A minibinder against an Alphabaculovirus endonuclease

The starting design is an 84-residue minibinder that rests its second and third helices against an endonuclease from an unclassified Alphabaculovirus.

Target sequence: MFDNRLYSIYIIQTDKNQYYTGITSNVKKRFQQHVNGNGAKFLKCKNKIELVFQTPYTMCLSCSLKVEKKIKKRTKAFKIKLIKGCVDITKLVPPICRKRLCK

Starting design: GLESEDEIIDINVDINGQEISFEVKNNKEDIKKKVEQALKENGYSEDAIDFIVEMIDIVIEYSDDFDHIIEVIIEIIKEVLEEQ

The two are predicted to dock like this:
């Protein structure tokens, strides 16, 4: 019943050119929570945020958390390349997670 | 001295119009315990609660930032329980 939930990794850009990386099973709903000030502390009370990137919903929770962590550690230049579609995000997913069928 | 060990966060979650409020300490085991307790007290199904607790274990394992843990856990609770 609950065991096939899949996650998207998304990136939000602020009006100060800061990038927030997150995961969610519903990007549209989560973004609205951020806009309303009911989301991440980093994004609270910021009315000028923009959803600039999301993946398809293909990763289980553990894989999505691992990939999110890797992206958060990368440079702003890397994140811009990711947003522009110049990086294959599946290459960040650990091979062992791909073989286990993310659940 | 009142430092980070005394940090208590009030969690307010709205699930299809039902508001649930509880407090958690900056402690991974307290987070799991308080979430389970709050959901049981509000009459959610044992199957949904068990699944949410299992997901919390994953979040705690892969995140060391208390604020990140809480953010992800709240989202999981809303997504699982709002599908019912």
């Amino acid at each position: 019943m609950f065991d096939n939930r899949l996650y998207s990794i998304y990136i939000i850009q602020t009006d100060k050119n800061q990038y927030y990386t997150g995961i969610t099973s519903n990007v549209k709903k989560r973004f609205q929570q951020h806009v309303n000030g009911n989301g991440a502390k980093f994004l609270k009370c910021k009315n000028k945020i923009e959803l600039v990137f999301q993946t398809p919903y293909t990763m289980c929770l553990s894989c999505s958390l691992k990939v999110e962590k890797k992206i958060k550690k990368r440079t702003k230049a890397f994140k811009i390349k990711l947003i522009k579609g110049c990086v294959d995000i599946t290459k960040l997913v650990p091979p062992i997670c791909r073989k286990r069928l993310c659940k | 001295g009142l430092e980070s060990e005394d940090e208590i966060i009030d969690i307010n979650v709205d699930i299809n119009g039902q508001e649930i409020s509880f407090e958690v300490k900056n402690n991974k085991e307290d987070i799991k315990k308080k979430v389970e307790q709050a959901l049981k007290e509000n009459g959610y199904s044992e199957d949904a609660i068990d699944f949410i607790v299992e997901m919390i274990d994953i979040v705690i394992e892969y995140s060391d930032d208390f604020d990140h843990i809480i953010e992800v856990i709240i989202e999981i609770i809303k997504e699982v329980l709002e599908e019912q």

On binder helix 2, A48 and F51 lie against target F2, while M55, I58, V59 and Y62 cover the target helix bearing L61, S62, L65 and K66. Helix 3 is largely polar at the interface, with D67, E71, E75, E79, E82 and E83 forming salt bridges to target K41, R30, R5 and K29. All structures and outcomes here are computed, with each effect judged by a prediction model's interface score and nothing measured in a laboratory. Edits refer to the binder, and each mutant is made from and compared with the incumbent, the best design so far.

(1) I58P/E82A is expected to hurt. In the incumbent, I58 sits against target L61 and S62, and E82 pairs with target K29. The mutant cannot be placed with confidence. Proline may disrupt helix 2, and alanine cannot keep the salt bridge, but the two effects are not separable.

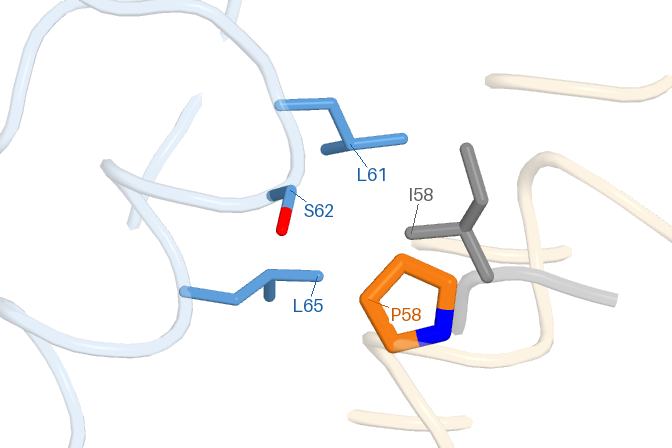
I58P beside target L61, S62 and L65, with the old side chain gray, the new one orange and target residues blue. Here and below, any dashes link polar atoms that lie close in one sampled model; a bond that most other predictions lack is treated as absent in the text.

(2) M55L/V72T/E79N comes out behind in the prediction. M55 normally touches target L61, V72 has no steady partner, and E79 makes a salt bridge to target R5 and a hydrogen bond to S25. With no reliable pose for the mutant, the responsible edit is unknown.

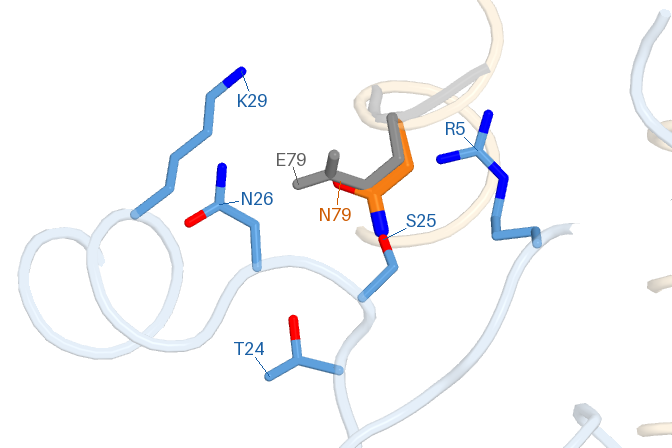
E79N, overlaid on the earlier pose, near target R5, T24, S25, N26 and K29.

(3) D47E/E71D/E79Q leaves the score essentially unchanged, so the incumbent stays. The longer E47 settles against target F2. The shorter D71 keeps target A40 but gives up Y20 and R30, while Q79 trades the salt bridge for hydrogen bonds to target R5, T24 and S25. The binder shifts, and gains and losses appear to cancel.

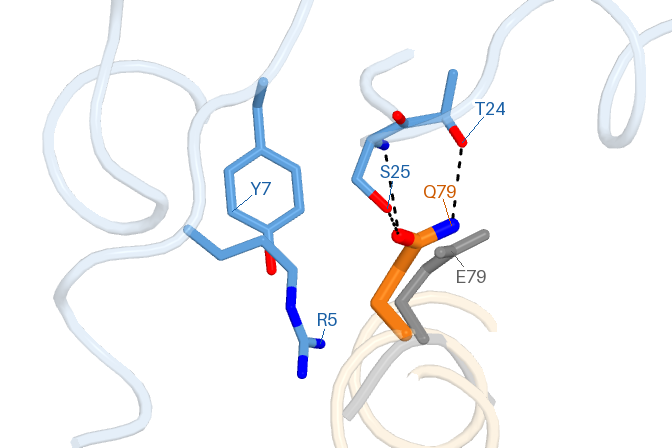
E79Q, with the old binder overlaid on the new pose, among target R5, Y7, T24 and S25.

(4) With E54S/E71M, the modelled interaction gets weaker. E54 on helix 2 has no steady target contact, whereas E71 bonds to target Y20 and R30 through a carboxylate that methionine lacks. The mutant's placement is uncertain, so the contacts cannot settle which edit matters.

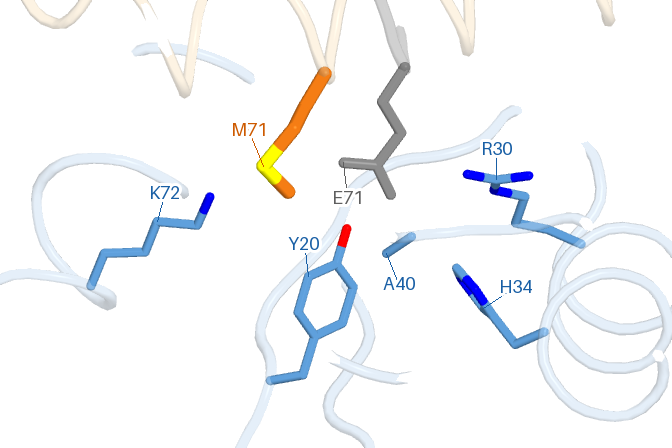
E71M near target Y20, R30, H34, A40 and K72.

(5) D47K/H68T/E79N is predicted to boost binding greatly and becomes the incumbent. T68 keeps the histidine's hydrogen bond to target E68 and also packs against that residue. N79 keeps the bond to target S25 and rests against R5 in place of the salt bridge. K47 has no steady partner, and target K41 switches from binder D67 to binder E7. A snugger fit at position 68 may contribute, but no edit is isolated. E79N also appears in mutant 2, so its presence alone does not decide the outcome.

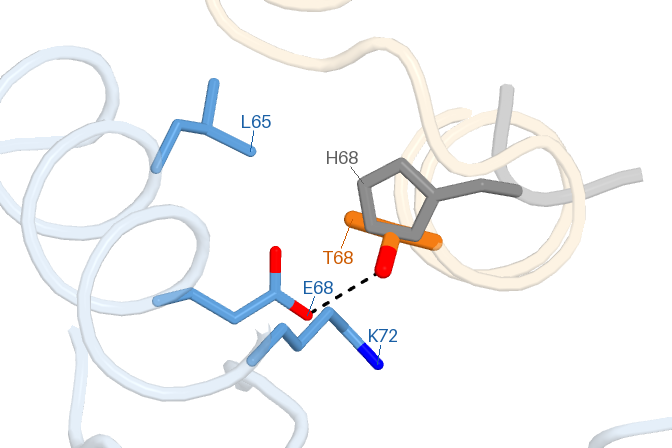
H68T beside target L65, E68 and K72.

(6) D6N/E71M is superior by the score and is carried forward. Loop position 6 has no steady target contact before or after. M71 loses the hydrogen bond to target Y20, keeps a backbone hydrogen bond with R30, and nestles against R30, H34, G39 and A40. Binder D67 also gains contacts with target A40 and K41. A flexible nonpolar chain plausibly fills this site well, although mutant 4 shows that the result depends on the accompanying residues.

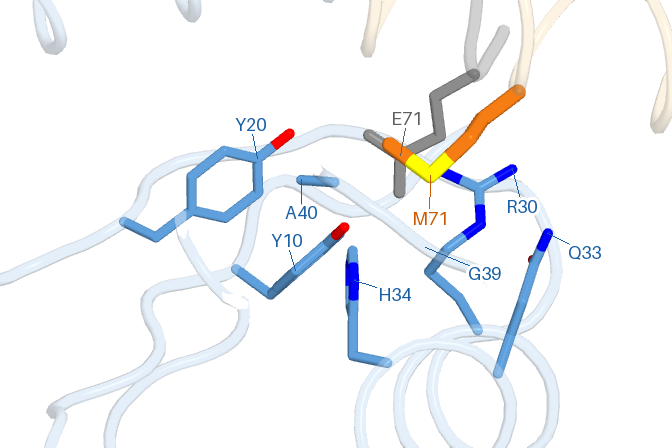
E71M among target Y10, Y20, R30, Q33, H34, G39 and A40.

(7) M55A/Y62E/D67W falls far behind in the prediction. The binder adopts another pose, in which A55 only grazes target L65 and neither E62 nor W67 finds a steady partner. The likely cost is the lost packing of M55 on target L61 and of Y62 on target S62, L65 and K66, along with D67's hold on the target K41 backbone.

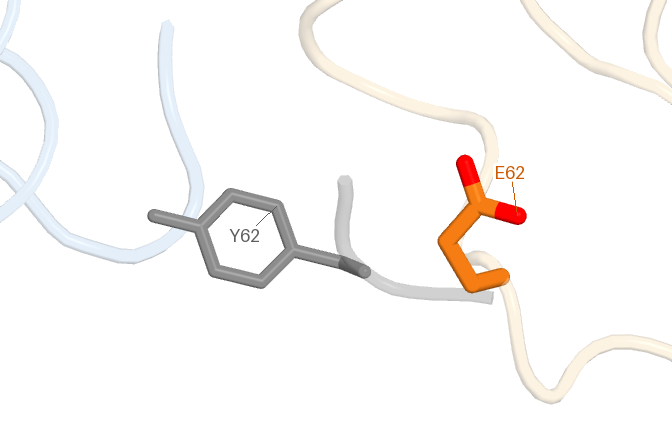
Y62E, with the old binder overlaid on the new pose and no target residue near enough to draw.

(8) I58L/D67G/E75Q is expected to hurt badly, and no dependable pose emerges. Leucine reshapes the contact with target L61 and S62, and glycine removes the side chain lying on target A40 and K41. E75 hydrogen-bonds to target T24 and S25 and pairs with R30. Glutamine could still form hydrogen bonds there but lacks the charge, which may matter.

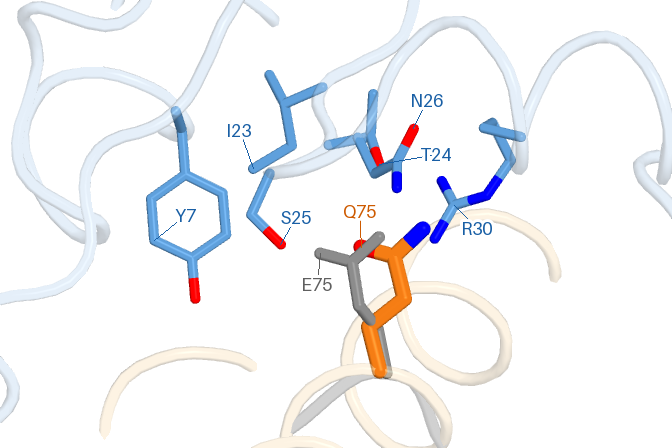
E75Q, overlaid on the earlier pose, near target Y7, I23, T24, S25, N26 and R30.

(9) For E7T/Y62E/D65L, the modelled interaction gets much weaker. The edits remove the loop acids E7 and D65, which pair with target K41 and K72, together with the aromatic ring of Y62. The model cannot place the mutant reliably, but lost charge pairing and lost packing are both plausible causes.

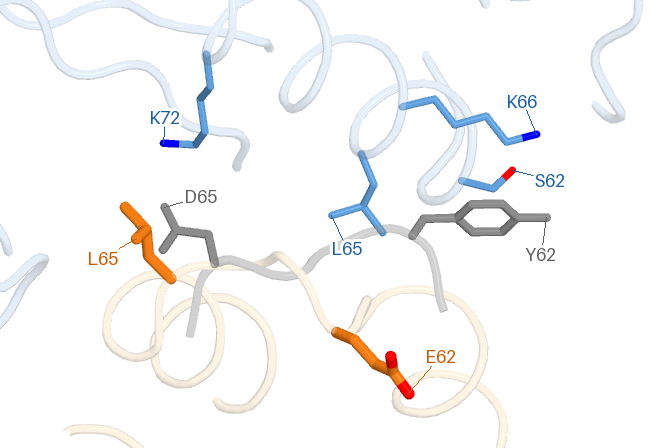
Y62E and D65L, overlaid on the earlier pose, near target S62, L65, K66 and K72.

(10) D67M/E75S is predicted to diminish binding sharply. Both helix 3 acids are replaced, and the pose becomes uncertain. Methionine cannot reproduce aspartate's hydrogen bond to the target K41 backbone, and serine is uncharged and probably too short to link target T24, S25 and R30.

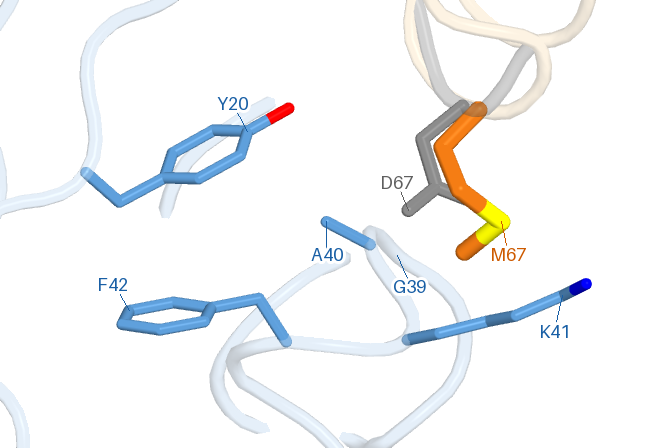
D67M, overlaid on the earlier pose, near target Y20, G39, A40, K41 and F42.

(11) M55R/I76F/N79T is markedly inferior by the score. F76 packs on target L61, which isoleucine only brushed, but R55 leaves L61 and keeps only target D3. Binder V59 loses L61 too. T79 hydrogen-bonds to target R5 instead of S25, and binder D65 comes close to the like-charged target E68. The added bulk apparently fails to make up for the disturbed helix 2 packing.

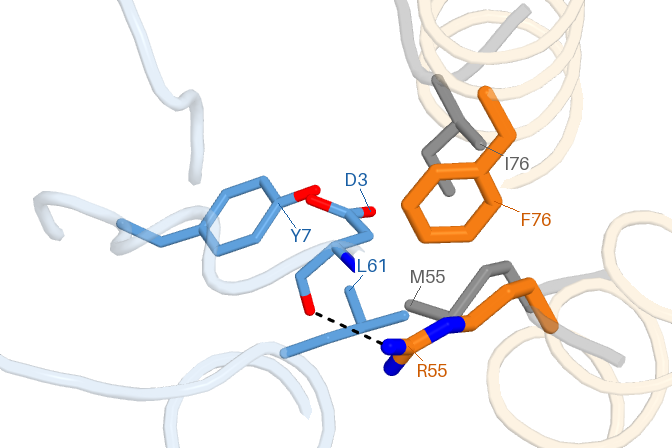
M55R and I76F beside target D3, Y7 and L61.

(12) Y62S/V72F/E83Q comes out far behind in the prediction, with no trustworthy pose. Serine strips the ring from position 62, and glutamine forfeits the salt bridge to target R5. Phenylalanine may also be too large where V72 meets target I23.

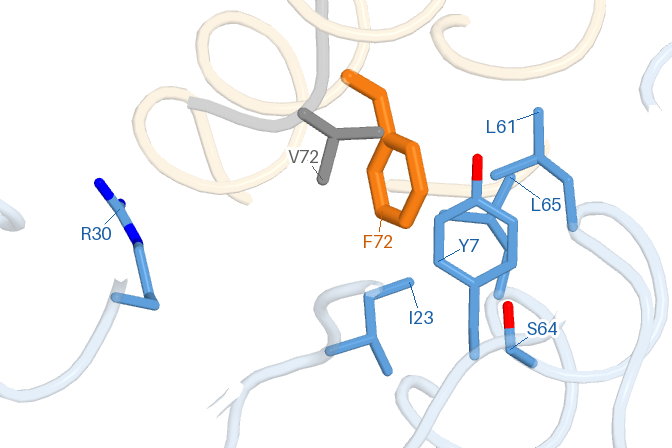
V72F among target Y7, I23, R30, L61, S64 and L65.

(13) V59F/E75P/K78M is expected to hurt severely. The binder sits differently, with M78 moving from beside target K29 to touch target D3. F59 loses valine's packing on target L61 and L65, and P75 loses the glutamate's entire polar network. Proline probably also distorts helix 3.

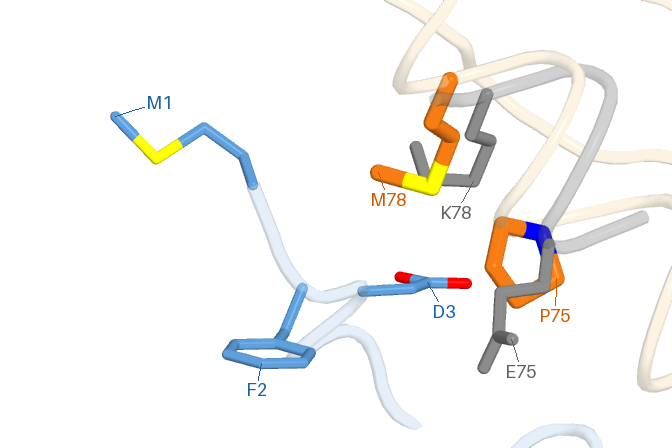
E75P and K78M, with the old binder overlaid on the new pose, near target M1, F2 and D3.

(14) N16K/V72T/K78Q comes out ahead in the prediction and becomes the incumbent. K78 sat near the like-charged target K29, whereas Q78 hydrogen-bonds to it. Loop position 16 has no steady contact either way, and T72 only skims target I23, R30 and L61. Binder K47 and A48 now rest on target F2, and binder E54 pairs with target K103. Relief of repulsion at position 78 is the simplest explanation, though that edit is not tested alone.

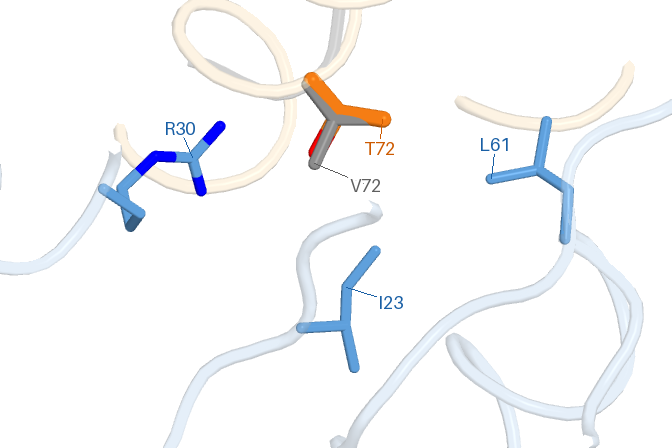
V72T beside target I23, R30 and L61.

(15) With M71R/T72S, the modelled interaction weakens greatly. R71 gains hydrogen bonds to the backbone of target N38 and G39 but no longer packs on R30 or H34. S72, like threonine, makes only glancing contact. Binder D67 and E75 lose packing on target K41 and S25, respectively. A positive charge beside target R30 may be a poor substitute for methionine's nonpolar fit.

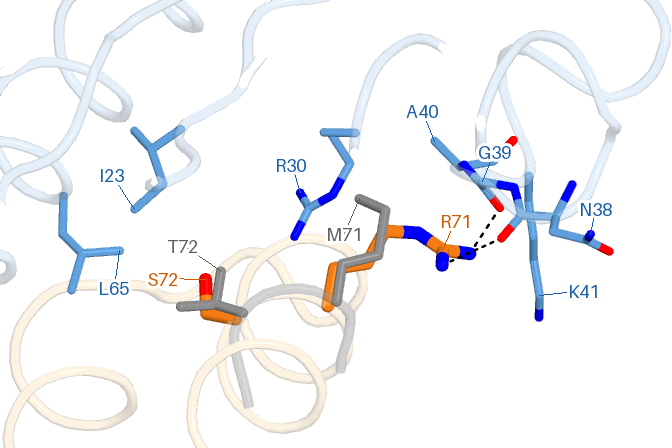
M71R and T72S among target I23, R30, N38, G39, A40, K41 and L65.

(16) E54D/E75L/I76A is far inferior by the score. The shorter D54 loses the salt bridge to target K103, and A76 loses its faint contact with target Y7 and L61. L75 lies against target Y7 and T24 but makes none of the glutamate's polar bonds, again suggesting that this site needs more than packing.

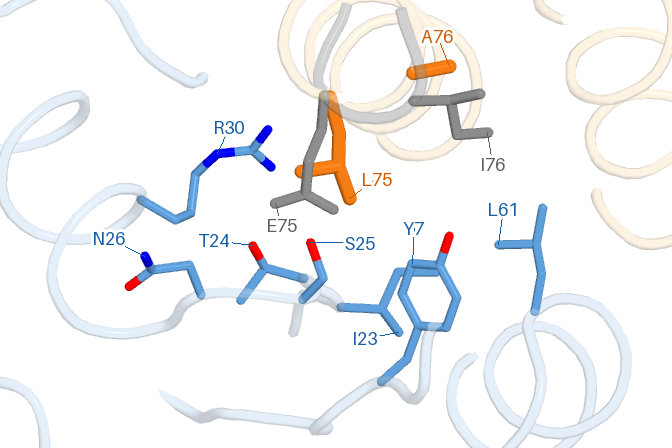
E75L and I76A among target Y7, I23, T24, S25, N26, R30 and L61.

The best design overall is mutant 14, which carries D6N/N16K/D47K/H68T/E71M/V72T/K78Q/E79N. It has a confidently modelled interface and is predicted to bind far better than the starting design.

Final design: GLESENEIIDINVDIKGQEISFEVKNNKEDIKKKVEQALKENGYSEKAIDFIVEMIDIVIEYSDDFDTIIMTIIEIIQNVLEEQ

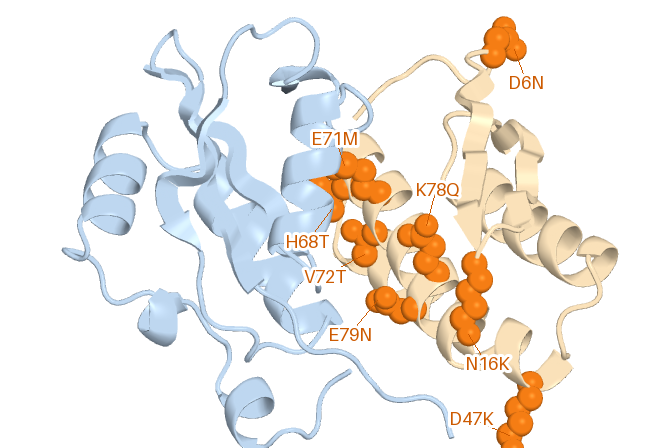
The final complex, with the target pale blue, the binder pale orange and side chains that differ from the start as orange spheres.

Because every mutant combines edits, the preferences of single positions are inferences. On binder helix 2, the predictions favor nonpolar packing: F51 on target F2, M55, I58 and V59 around target L61, and the aromatic Y62 across target S62, L65 and K66. On helix 3, they favor glutamate at 75 for target T24, S25 and R30, and aspartate at 67 for the target K41 backbone. Every mutant replacing Y62, D67 or E75 scores far worse.

The predictions also favor a compact threonine at 68 against target E68, methionine at 71 between target R30 and A40, and neutral amides at 78 and 79 facing target K29 and S25. Binder acids E54, D64, D65 and E83 complement target K103, K69, K72 and R5. The changes to avoid are proline in either helix, shrinking or charging the nonpolar face of helix 2, aromatic bulk at 59 or 72, and positive side chains beside target K29 or R30.